The target is an acetyltransferase (GNAT) family protein from Streptomyces: MTPVLHTERLTFRPYRPEDEDVFVALLRDEEVCRWMGQERVPEADLRTLFRAILTDVYPQHRFDVWGLWREEVYVGHAEVKKTGNADGHELITALAPQYWGRGLGTEVVRGLLRHAADNLGRKEAYGMVGADNTASLAMCRRLGFRHVRDVVGDDGTVTRLVVIPTTDPD

The starting binder is a nanobody, numbered sequentially along its chain: QVQLQESGGGLVQAGGSLRLSCAASGYDVSERVNGWYRQAPGKEREFVAAITISGKINYADSVKGRFTISRDNAKNTVYLQMNSLKPEDTAVYYCAALDIDGRYRFYWGQGTQVTVSS

A model of the two together, with the target as the first chain:
């Protein structure tokens, strides 16, 4: 149900059981956790999450989740899912640090926007970016995201809700 | 708000049995991934068992055949039946719920002590 997507350099492919180790390694990476605004969690928790993606998310069509591949090399993770912070869908991305600074983050976001427009019929998509994540906020500004509001978590952390049209409005 | 409360821990002799319960509020247990984890003193928290939304079950190798996870949707409760207990099973046991629709947030109970004497 989650479709395979293609961009200039990347293939967005639904996860398979053999991808568990690369998924866990990505999301335990300290720099990736910092970029996503998430604390590093035990490995077993990420394995439970990965298995739930395969057993619950895909079969129930709850949301779309991909591994990101440059040819046969795993470079990152992407999701498009409903959010409790707005009436709409949130884009979630993470790339391994060795692939940062090469325009791949922008390429992933544009691929997700195309998918949201063409396959989900959405006119807008959202992002949640830590208020102190200046690099991610700068990327969002370059892509044309607008700030909607701040969201304060239970632990006092501040996350910025941002929004972008899935296609050019004019 | 999601809240989880464990009960059923205690002191038991090796070879004995205990049944842990996890009463959930703020969500239906059928709507989230539910699990049991344990932590012995001086060790990292480790996975014990999980039951997914679709009802698929996974166990740690160390407990397969001895422990059974289940849930009762009418009572909104998740259980861990622990049989053939060993001193190595001594730990604080935590139930957990995973919210897969958001940012993969885990919710944890406060834990219940299980002590297995030799």
């Amino acid at each position: 149900m989650t479709p395979v997507l293609h961009t200039e350099r990347l293939t967005f492919r639904p996860y398979r059981p053999e991808d568990e180790d690369v998924f866990v390694a990505l999301l335990r990476d300290e720099e990736v956790c910092r970029w996503m605004g998430q604390e590093r969690v035990p490995e077993a928790d990420l394995r439970t999450l990965f298995r739930a993606i395969l057993t619950d998310v895909y079969p129930q069509h709850r949301f779309d989740v991909w591994g990101l591949w440059r040819e046969e090399v795993y470079v990152g993770h992407a999701e498009v899912k409903k959010t409790g912070n707005a009436d709409g869908h949130e884009l979630i991305t993470a790339l391994a640090p060795q692939y940062w600074g090469r325009g791949l983050g922008t390429e992933v976001v544009r691929g997700l926007l195309r998918h949201a427009a063409d396959n989900l019929g959405r006119k807008e998509a959202y992002g949640m970016v830590g208020a102190d994540n200046t690099a991610s906020l700068a990327m969002c500004r370059r892509l044309g995201f607008r700030h909607v509001r701040d969201v304060v978590g239970d632990d006092g952390t501040v996350t910025r809700l941002v929004v972008i049209p899935t296609t050019d409005p004019d | 708000q999601v809240q989880l409360q464990e009960s059923g821990g205690g002191l038991v002799q090796a070879g004995g049995s205990l049944r842990l319960s996890c009463a959930a509020s703020g969500y239906d247990v059928s709507e989230r991934v539910n699990g049991w984890y344990r932590q012995a003193p001086g060790k990292e928290r480790e996975f014990v068992a999980a039951i997914t939304i679709s009802g698929k079950i996974n166990y740690a190798d160390s407990v397969k055949g001895r422990f059974t996870i289940s849930r009762d949707n009418a009572k909104n409760t998740v259980y861990l039946q622990m049989n053939s207990l060993k001193p190595e099973d001594t730990a604080v046991y935590y139930c957990a719920a995973l919210d897969i629709d958001g940012r993969y947030r885990f919710y944890w109970g406060q834990g219940t002590q299980v002590t297995v004497s030799s």

All structures and outcomes here are computed predictions, untested by experiment.

The first variant makes Arg103Gln and Tyr104Asp in the binder's CDR3 loop. Arg103 forms a salt bridge with target Glu90 and hydrogen-bonds to the backbone of target Met128, while Tyr104 lies against target Leu49, Phe63 and Glu79, hydrogen-bonding to the last. The predicted effect is negative, so the starting design remains the baseline. Gln103 finds no steady partner, and Asp104 pairs with target Lys81 but sits near target Glu79. Lost contacts and charge repulsion probably both contribute.

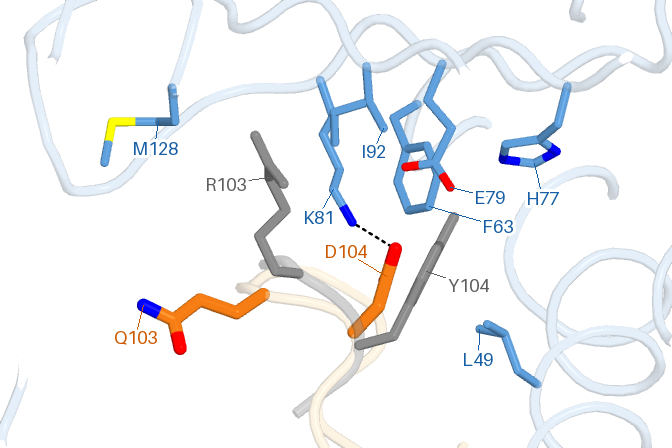
Tyr104Asp and Arg103Gln near target Leu49, Glu79 and Lys81, with old side chains gray, new ones orange and target residues blue. Throughout, dashed lines are the polar contacts of just the one model drawn; a bond that most other predictions lack is treated as absent in the text.

Next come Thr52Leu, Ile100Gly and Tyr104Phe. Thr52, in CDR2, hydrogen-bonds to target Asp56, Ile100 rests on target Val57 and Arg62, and Tyr104 bonds to target Glu79. The predicted effect is strongly negative, with no reliable placement of the binder. Losing hydroxyl groups and a nonpolar side chain together may remove too much support.

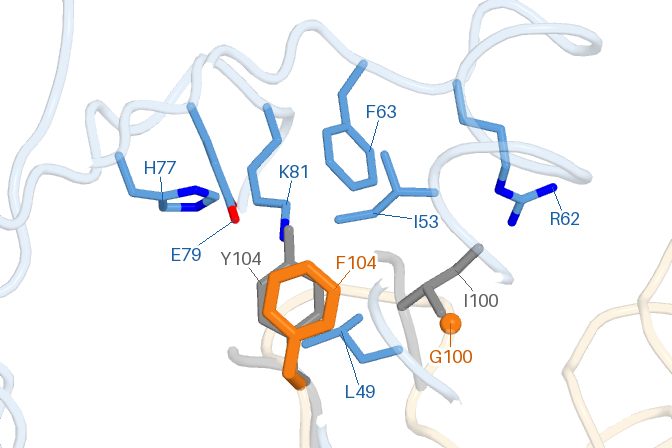
Tyr104Phe and Ile100Gly, overlaid on the baseline pose, near target Arg62, Phe63 and Glu79.

Ser54Asn and Phe106Met replace a serine that hydrogen-bonds to target Asp56 and the backbone of target Thr55, and a ring lying against target Asp45. Together they have a negative predicted effect. Met106 preserves its contact, but Asn54 keeps only the Thr55 bond, suggesting that the hold on Asp56 matters.

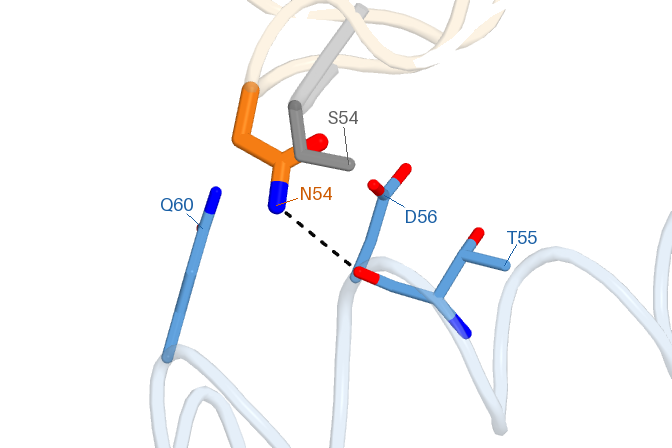
Ser54Asn beside target Thr55, Asp56 and Gln60.

Ser54Asp and Tyr104Phe alter hydrogen-bond partners of target Asp56 and Glu79, respectively. The predicted effect is sharply negative, and the binder's position becomes uncertain. Plausibly, Asp54 repels Asp56, while phenylalanine lacks the hydroxyl that engages Glu79.

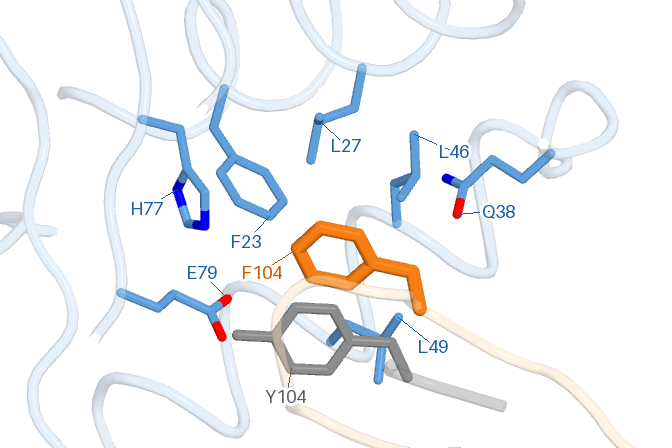
Tyr104Phe with target Leu49, His77 and Glu79.

Ser54Thr and Asn58Gln both fall in CDR2, where Ser54 bonds to target Thr55 and Asp56, and Asn58 only grazes target Arg51. The predicted effect is positive, and this variant becomes the baseline. Thr54 keeps serine's hydrogen bonds and adds contact with target Gln60, Gln58 settles against Arg51, and binder Arg45 gains a salt bridge to target Asp45. A little extra reach, with the hydroxyl preserved, is the likely benefit.

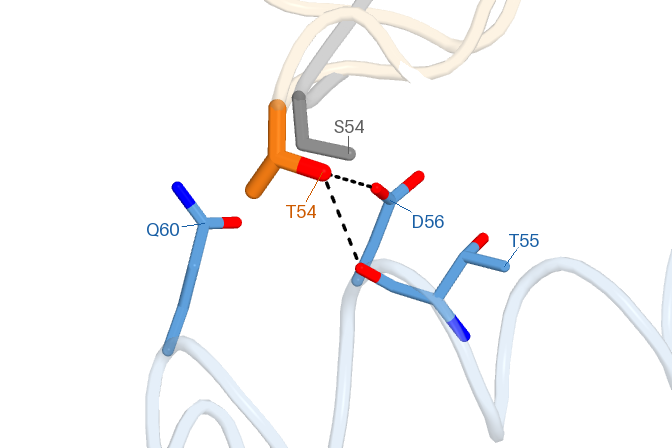
Ser54Thr beside target Thr55, Asp56 and Gln60.

Thr52Arg and Phe106Asn replace a threonine bonded to target Asp56 and a ring that now covers target Asp45 and Thr48. A large negative predicted effect follows, without a dependable pose. Arginine may be too bulky despite its complementary charge, and asparagine offers less packing surface than phenylalanine.

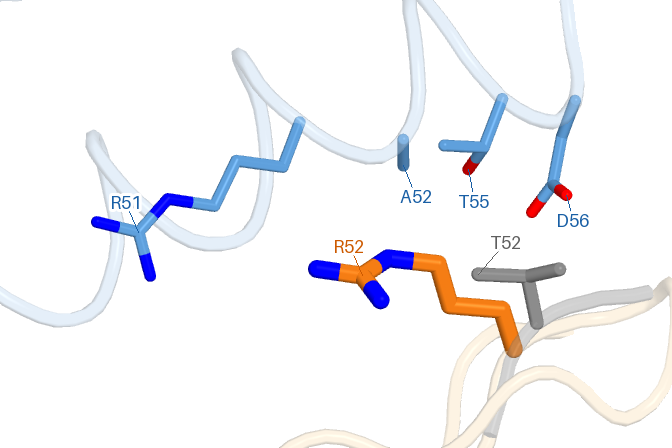
Thr52Arg with target Arg51, Thr55 and Asp56.

Ile100Thr is paired with Tyr104Phe. In this baseline Ile100 touches target Ala52 and Val57, and Tyr104 still bonds to target Glu79. The predicted effect is strongly negative, and no convincing complex emerges. Tyrosine's hydroxyl again comes under suspicion, although putting polar threonine on a nonpolar patch could also be responsible.

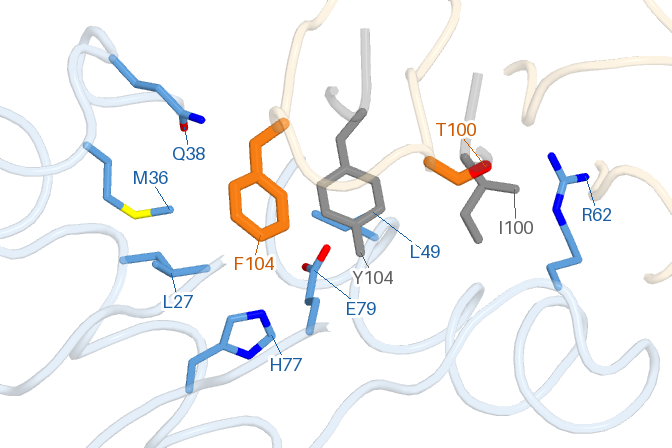
Tyr104Phe and Ile100Thr with target Leu49, Arg62 and Glu79.

Ile100Glu and Tyr104Trp change the same residues, which face target Ala52 and Val57 and the site around target Glu79. Here too the predicted effect is very negative and the pose unresolved. Burying a charge is generally costly, and tryptophan may not reproduce tyrosine's fit.

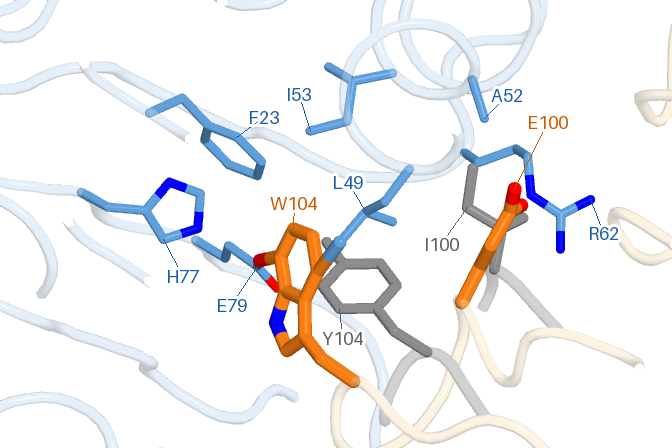
Tyr104Trp and Ile100Glu with target Leu49, Ala52 and Glu79.

Ile53Ser, Lys56Leu and Leu98Tyr replace binder residues resting on target Asp56, Thr55 and Leu49, respectively. Their predicted effect is strongly negative. Ser53 adds a hydrogen bond to Asp56 and Leu56 stays on Thr55, but Tyr98 has no stable contact. In the binder's framework, Tyr37 trades target Ala44 and Thr48 for target Asp45, and Arg45 loses its salt bridge. The larger residue at 98 may be shifting this side of the interface.

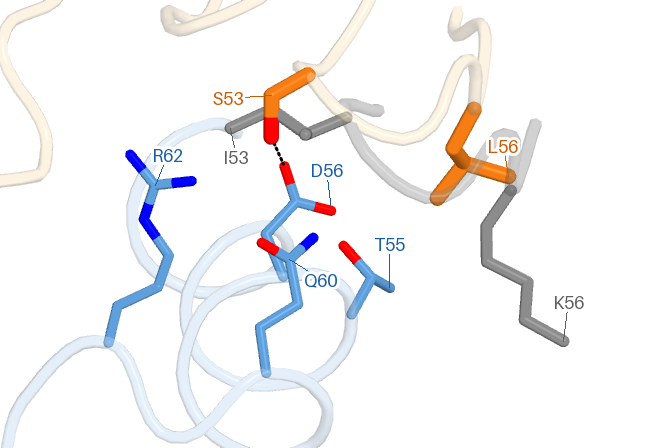
Ile53Ser and Lys56Leu near target Thr55, Asp56 and Gln60.

Another variant combines Thr52Ile, Tyr104Leu and Phe106Tyr. Thr52 contacts target Asp56, Tyr104 target Leu49, Phe63 and Glu79, and Phe106 target Asp45 and Thr48. The predicted effect is heavily negative, leaving no trustworthy contacts to inspect. Leucine supplies neither tyrosine's ring nor its hydroxyl, which is one possible cause.

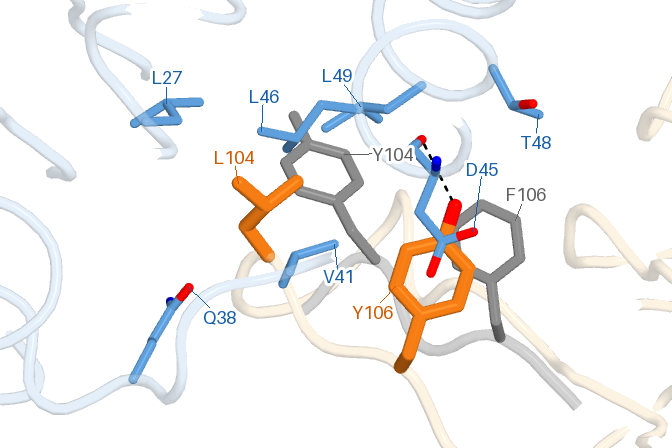
Tyr104Leu and Phe106Tyr with target Asp45, Thr48 and Leu49.

Leu98Arg, Gly102Arg and Arg103Leu all lie in CDR3. Leu98 touches target Leu49, the Gly102 backbone bonds to target Lys81, and Arg103 engages target Glu90 and Met128. The predicted effect is strongly negative, and the binder cannot be placed with confidence. The new arginines may be poorly tolerated beside nonpolar Leu49 and positively charged Lys81.

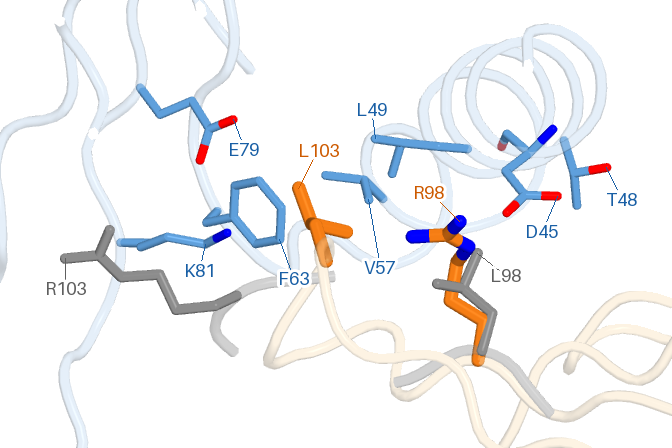
Arg103Leu and Leu98Arg, overlaid on the baseline pose, near target Thr48, Leu49 and Lys81.

Thr54Glu and Ile100Asp replace a threonine contacting target Thr55, Asp56 and Gln60 and an isoleucine on target Ala52 and Val57. The result is a large negative predicted effect with no settled pose. As with earlier acids at these positions, repulsion from Asp56 and lost nonpolar packing are reasonable explanations.

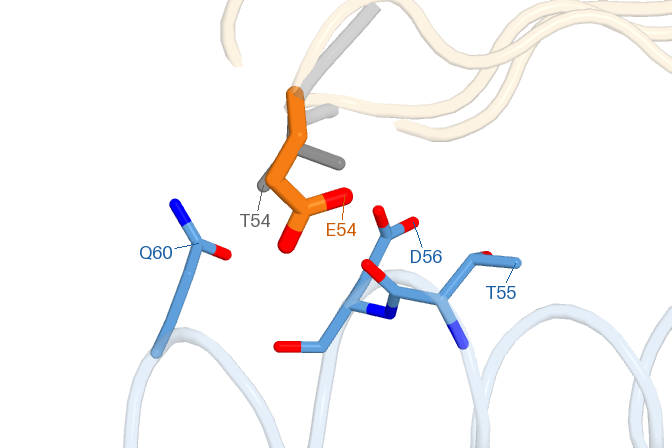
Thr54Glu, overlaid on the baseline pose, beside target Thr55, Asp56 and Gln60.

Thr52Arg, Asp101Trp and Gly102Tyr involve residues that hydrogen-bond to target Asp56, form a salt bridge with target Arg62 and bond to target Lys81, respectively. The predicted effect is sharply negative, and the arrangement of the complex is unclear. Three bulky replacements may crowd the interface, and tryptophan cannot supply the salt bridge.

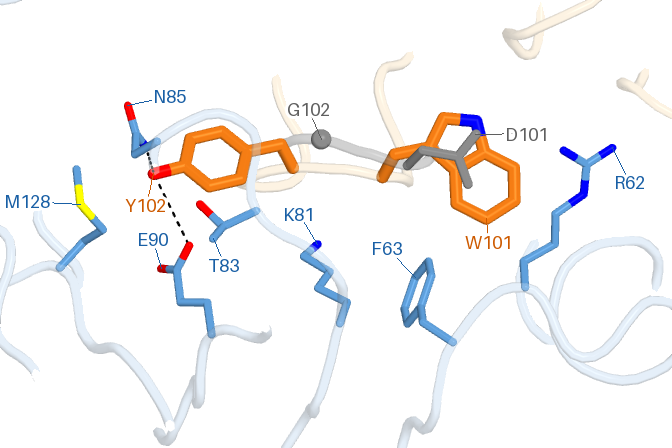
Asp101Trp and Gly102Tyr with target Arg62, Phe63 and Lys81.

Arg103Leu and Tyr104Ser exchange the arginine on target Glu90 and Met128 and the tyrosine on target Leu49, Phe63 and Glu79. Their predicted effect is strongly negative. Leu103 merely brushes target Lys81, and Ser104 hydrogen-bonds to that lysine, apparently a poor trade for the ring's packing and the other lost contacts.

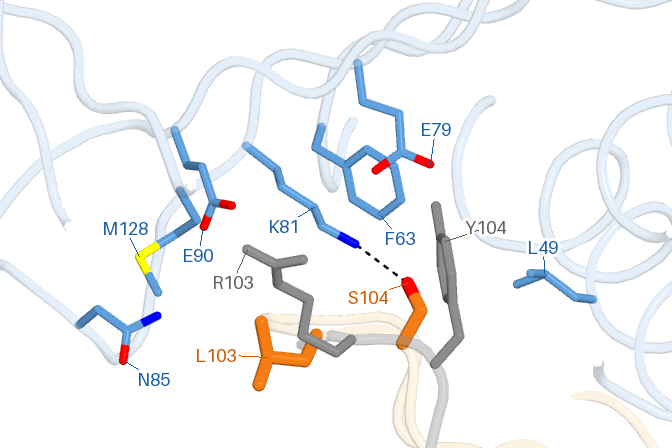
Tyr104Ser and Arg103Leu near target Phe63, Glu79, Lys81 and Glu90.

Back in CDR2, Thr52Ala and Lys56Val replace a threonine bonded to target Asp56 and a lysine lying against target Thr55. The predicted effect is positive, and both substitutions join the baseline. Ala52 only skims those target residues, so the threonine's hydrogen bond appears dispensable, and Val56 stays on Thr55. Binder Glu44, Leu98 and Ile100 gain contacts with target Pro42, Thr48 and Arg62, respectively. Smaller side chains may let the binder seat more comfortably.

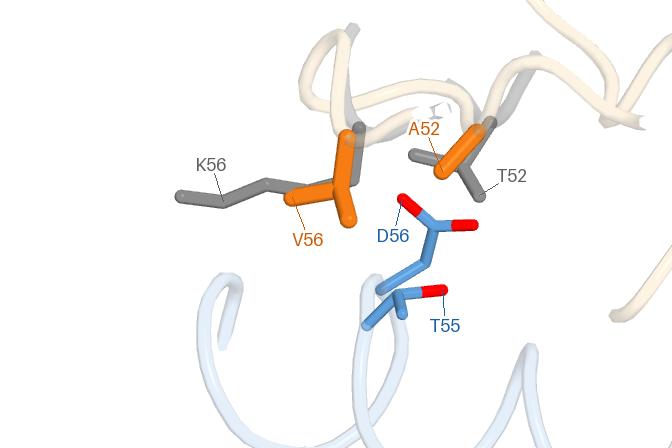
Thr52Ala and Lys56Val beside target Thr55 and Asp56.

Arg32Leu, Ile100Val and Arg103Gly follow. Arg32, in CDR1, has no steady target partner, Ile100 now rests on target Asp56 and Arg62, and Arg103 now only grazes target Gln38, Lys81 and Met128. With a positive predicted effect, all three are carried forward. Leu32 remains unengaged, Val100 meets target Val57, and Gly103 brushes Lys81. Binder Tyr104 gains contact with target Ile53, while binder Gly102 loses its bond to Lys81. The loop may settle better around the tyrosine, but these contacts do not clearly explain the gain.

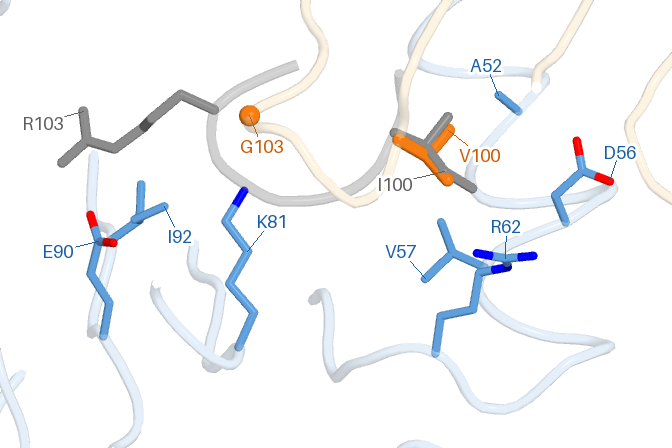
Ile100Val and Arg103Gly near target Val57, Arg62 and Lys81.

Ile53Tyr and Gly103Tyr replace a binder isoleucine that holds target Asp56 by packing and a backbone hydrogen bond, and a glycine in faint contact with target Lys81. The predicted effect is strongly negative. Tyr53 keeps the backbone bond but leans on target Gln60, and Tyr103 reaches target Glu90 and Ile92. Meanwhile, binder Thr54 loses its side-chain hydrogen bond and packing with Asp56, which may outweigh the additions.

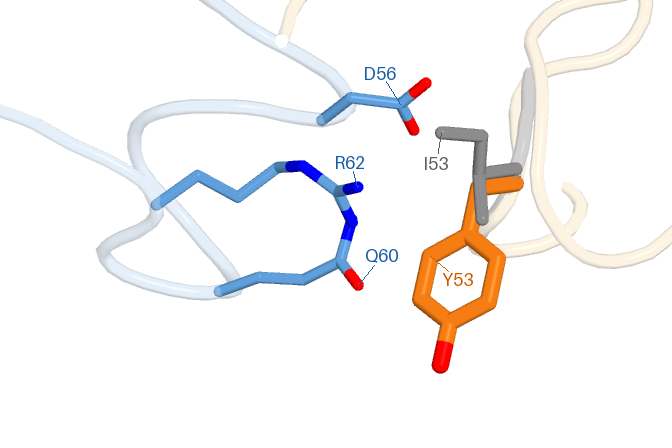
Ile53Tyr beside target Asp56, Gln60 and Arg62.

The best design overall carries Arg32Leu, Thr52Ala, Ser54Thr, Lys56Val, Asn58Gln, Ile100Val and Arg103Gly. Relative to the start, their combined predicted effect is strongly positive, and the interface is modelled with confidence.

Its sequence is: QVQLQESGGGLVQAGGSLRLSCAASGYDVSELVNGWYRQAPGKEREFVAAIAITGVIQYADSVKGRFTISRDNAKNTVYLQMNSLKPEDTAVYYCAALDVDGGYRFYWGQGTQVTVSS

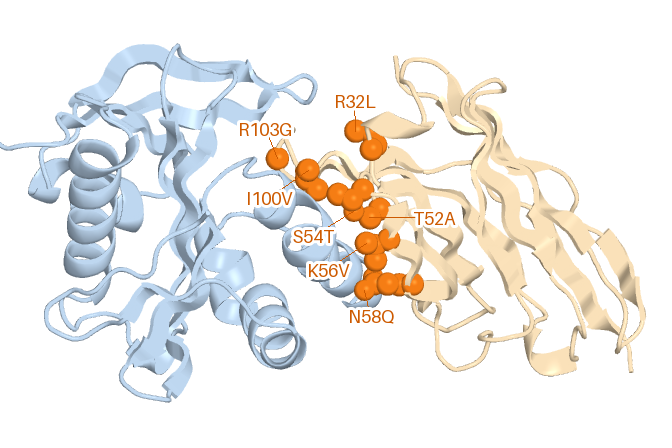
The whole final complex, with the target pale blue, the binder pale orange and side chains that differ from the start as orange spheres.

For this target, the predictions favor a binder anchored through both CDR2 and CDR3, although no substitution is tested alone. In CDR3, they favor tyrosine at 104, with its ring against target Leu49, Ile53 and Phe63 and its hydroxyl bonded to target Glu79. Every variant replacing it fares worse. Supporting it are leucine at 98 on target Thr48, a nonpolar valine or isoleucine at 100 near target Val57, and aspartate at 101 opposite target Arg62.

In CDR2, they favor a small hydroxyl-bearing residue at 54 and isoleucine at 53 to hold target Asp56, with a small residue at 52, valine at 56 on target Thr55 and glutamine at 58 on target Arg51. Binder Tyr37, Arg45, Phe106 and Trp108 cover the target helix around Asp45 and Thr48, and binder Glu44 pairs with target Arg28.

The predictions argue against acids at binder positions 54, 100 and 104, and against larger side chains at 52, 53, 98 and 102. They favor modest changes in size that preserve the hold on target Asp56 and Glu79 over new contacts gained at its expense.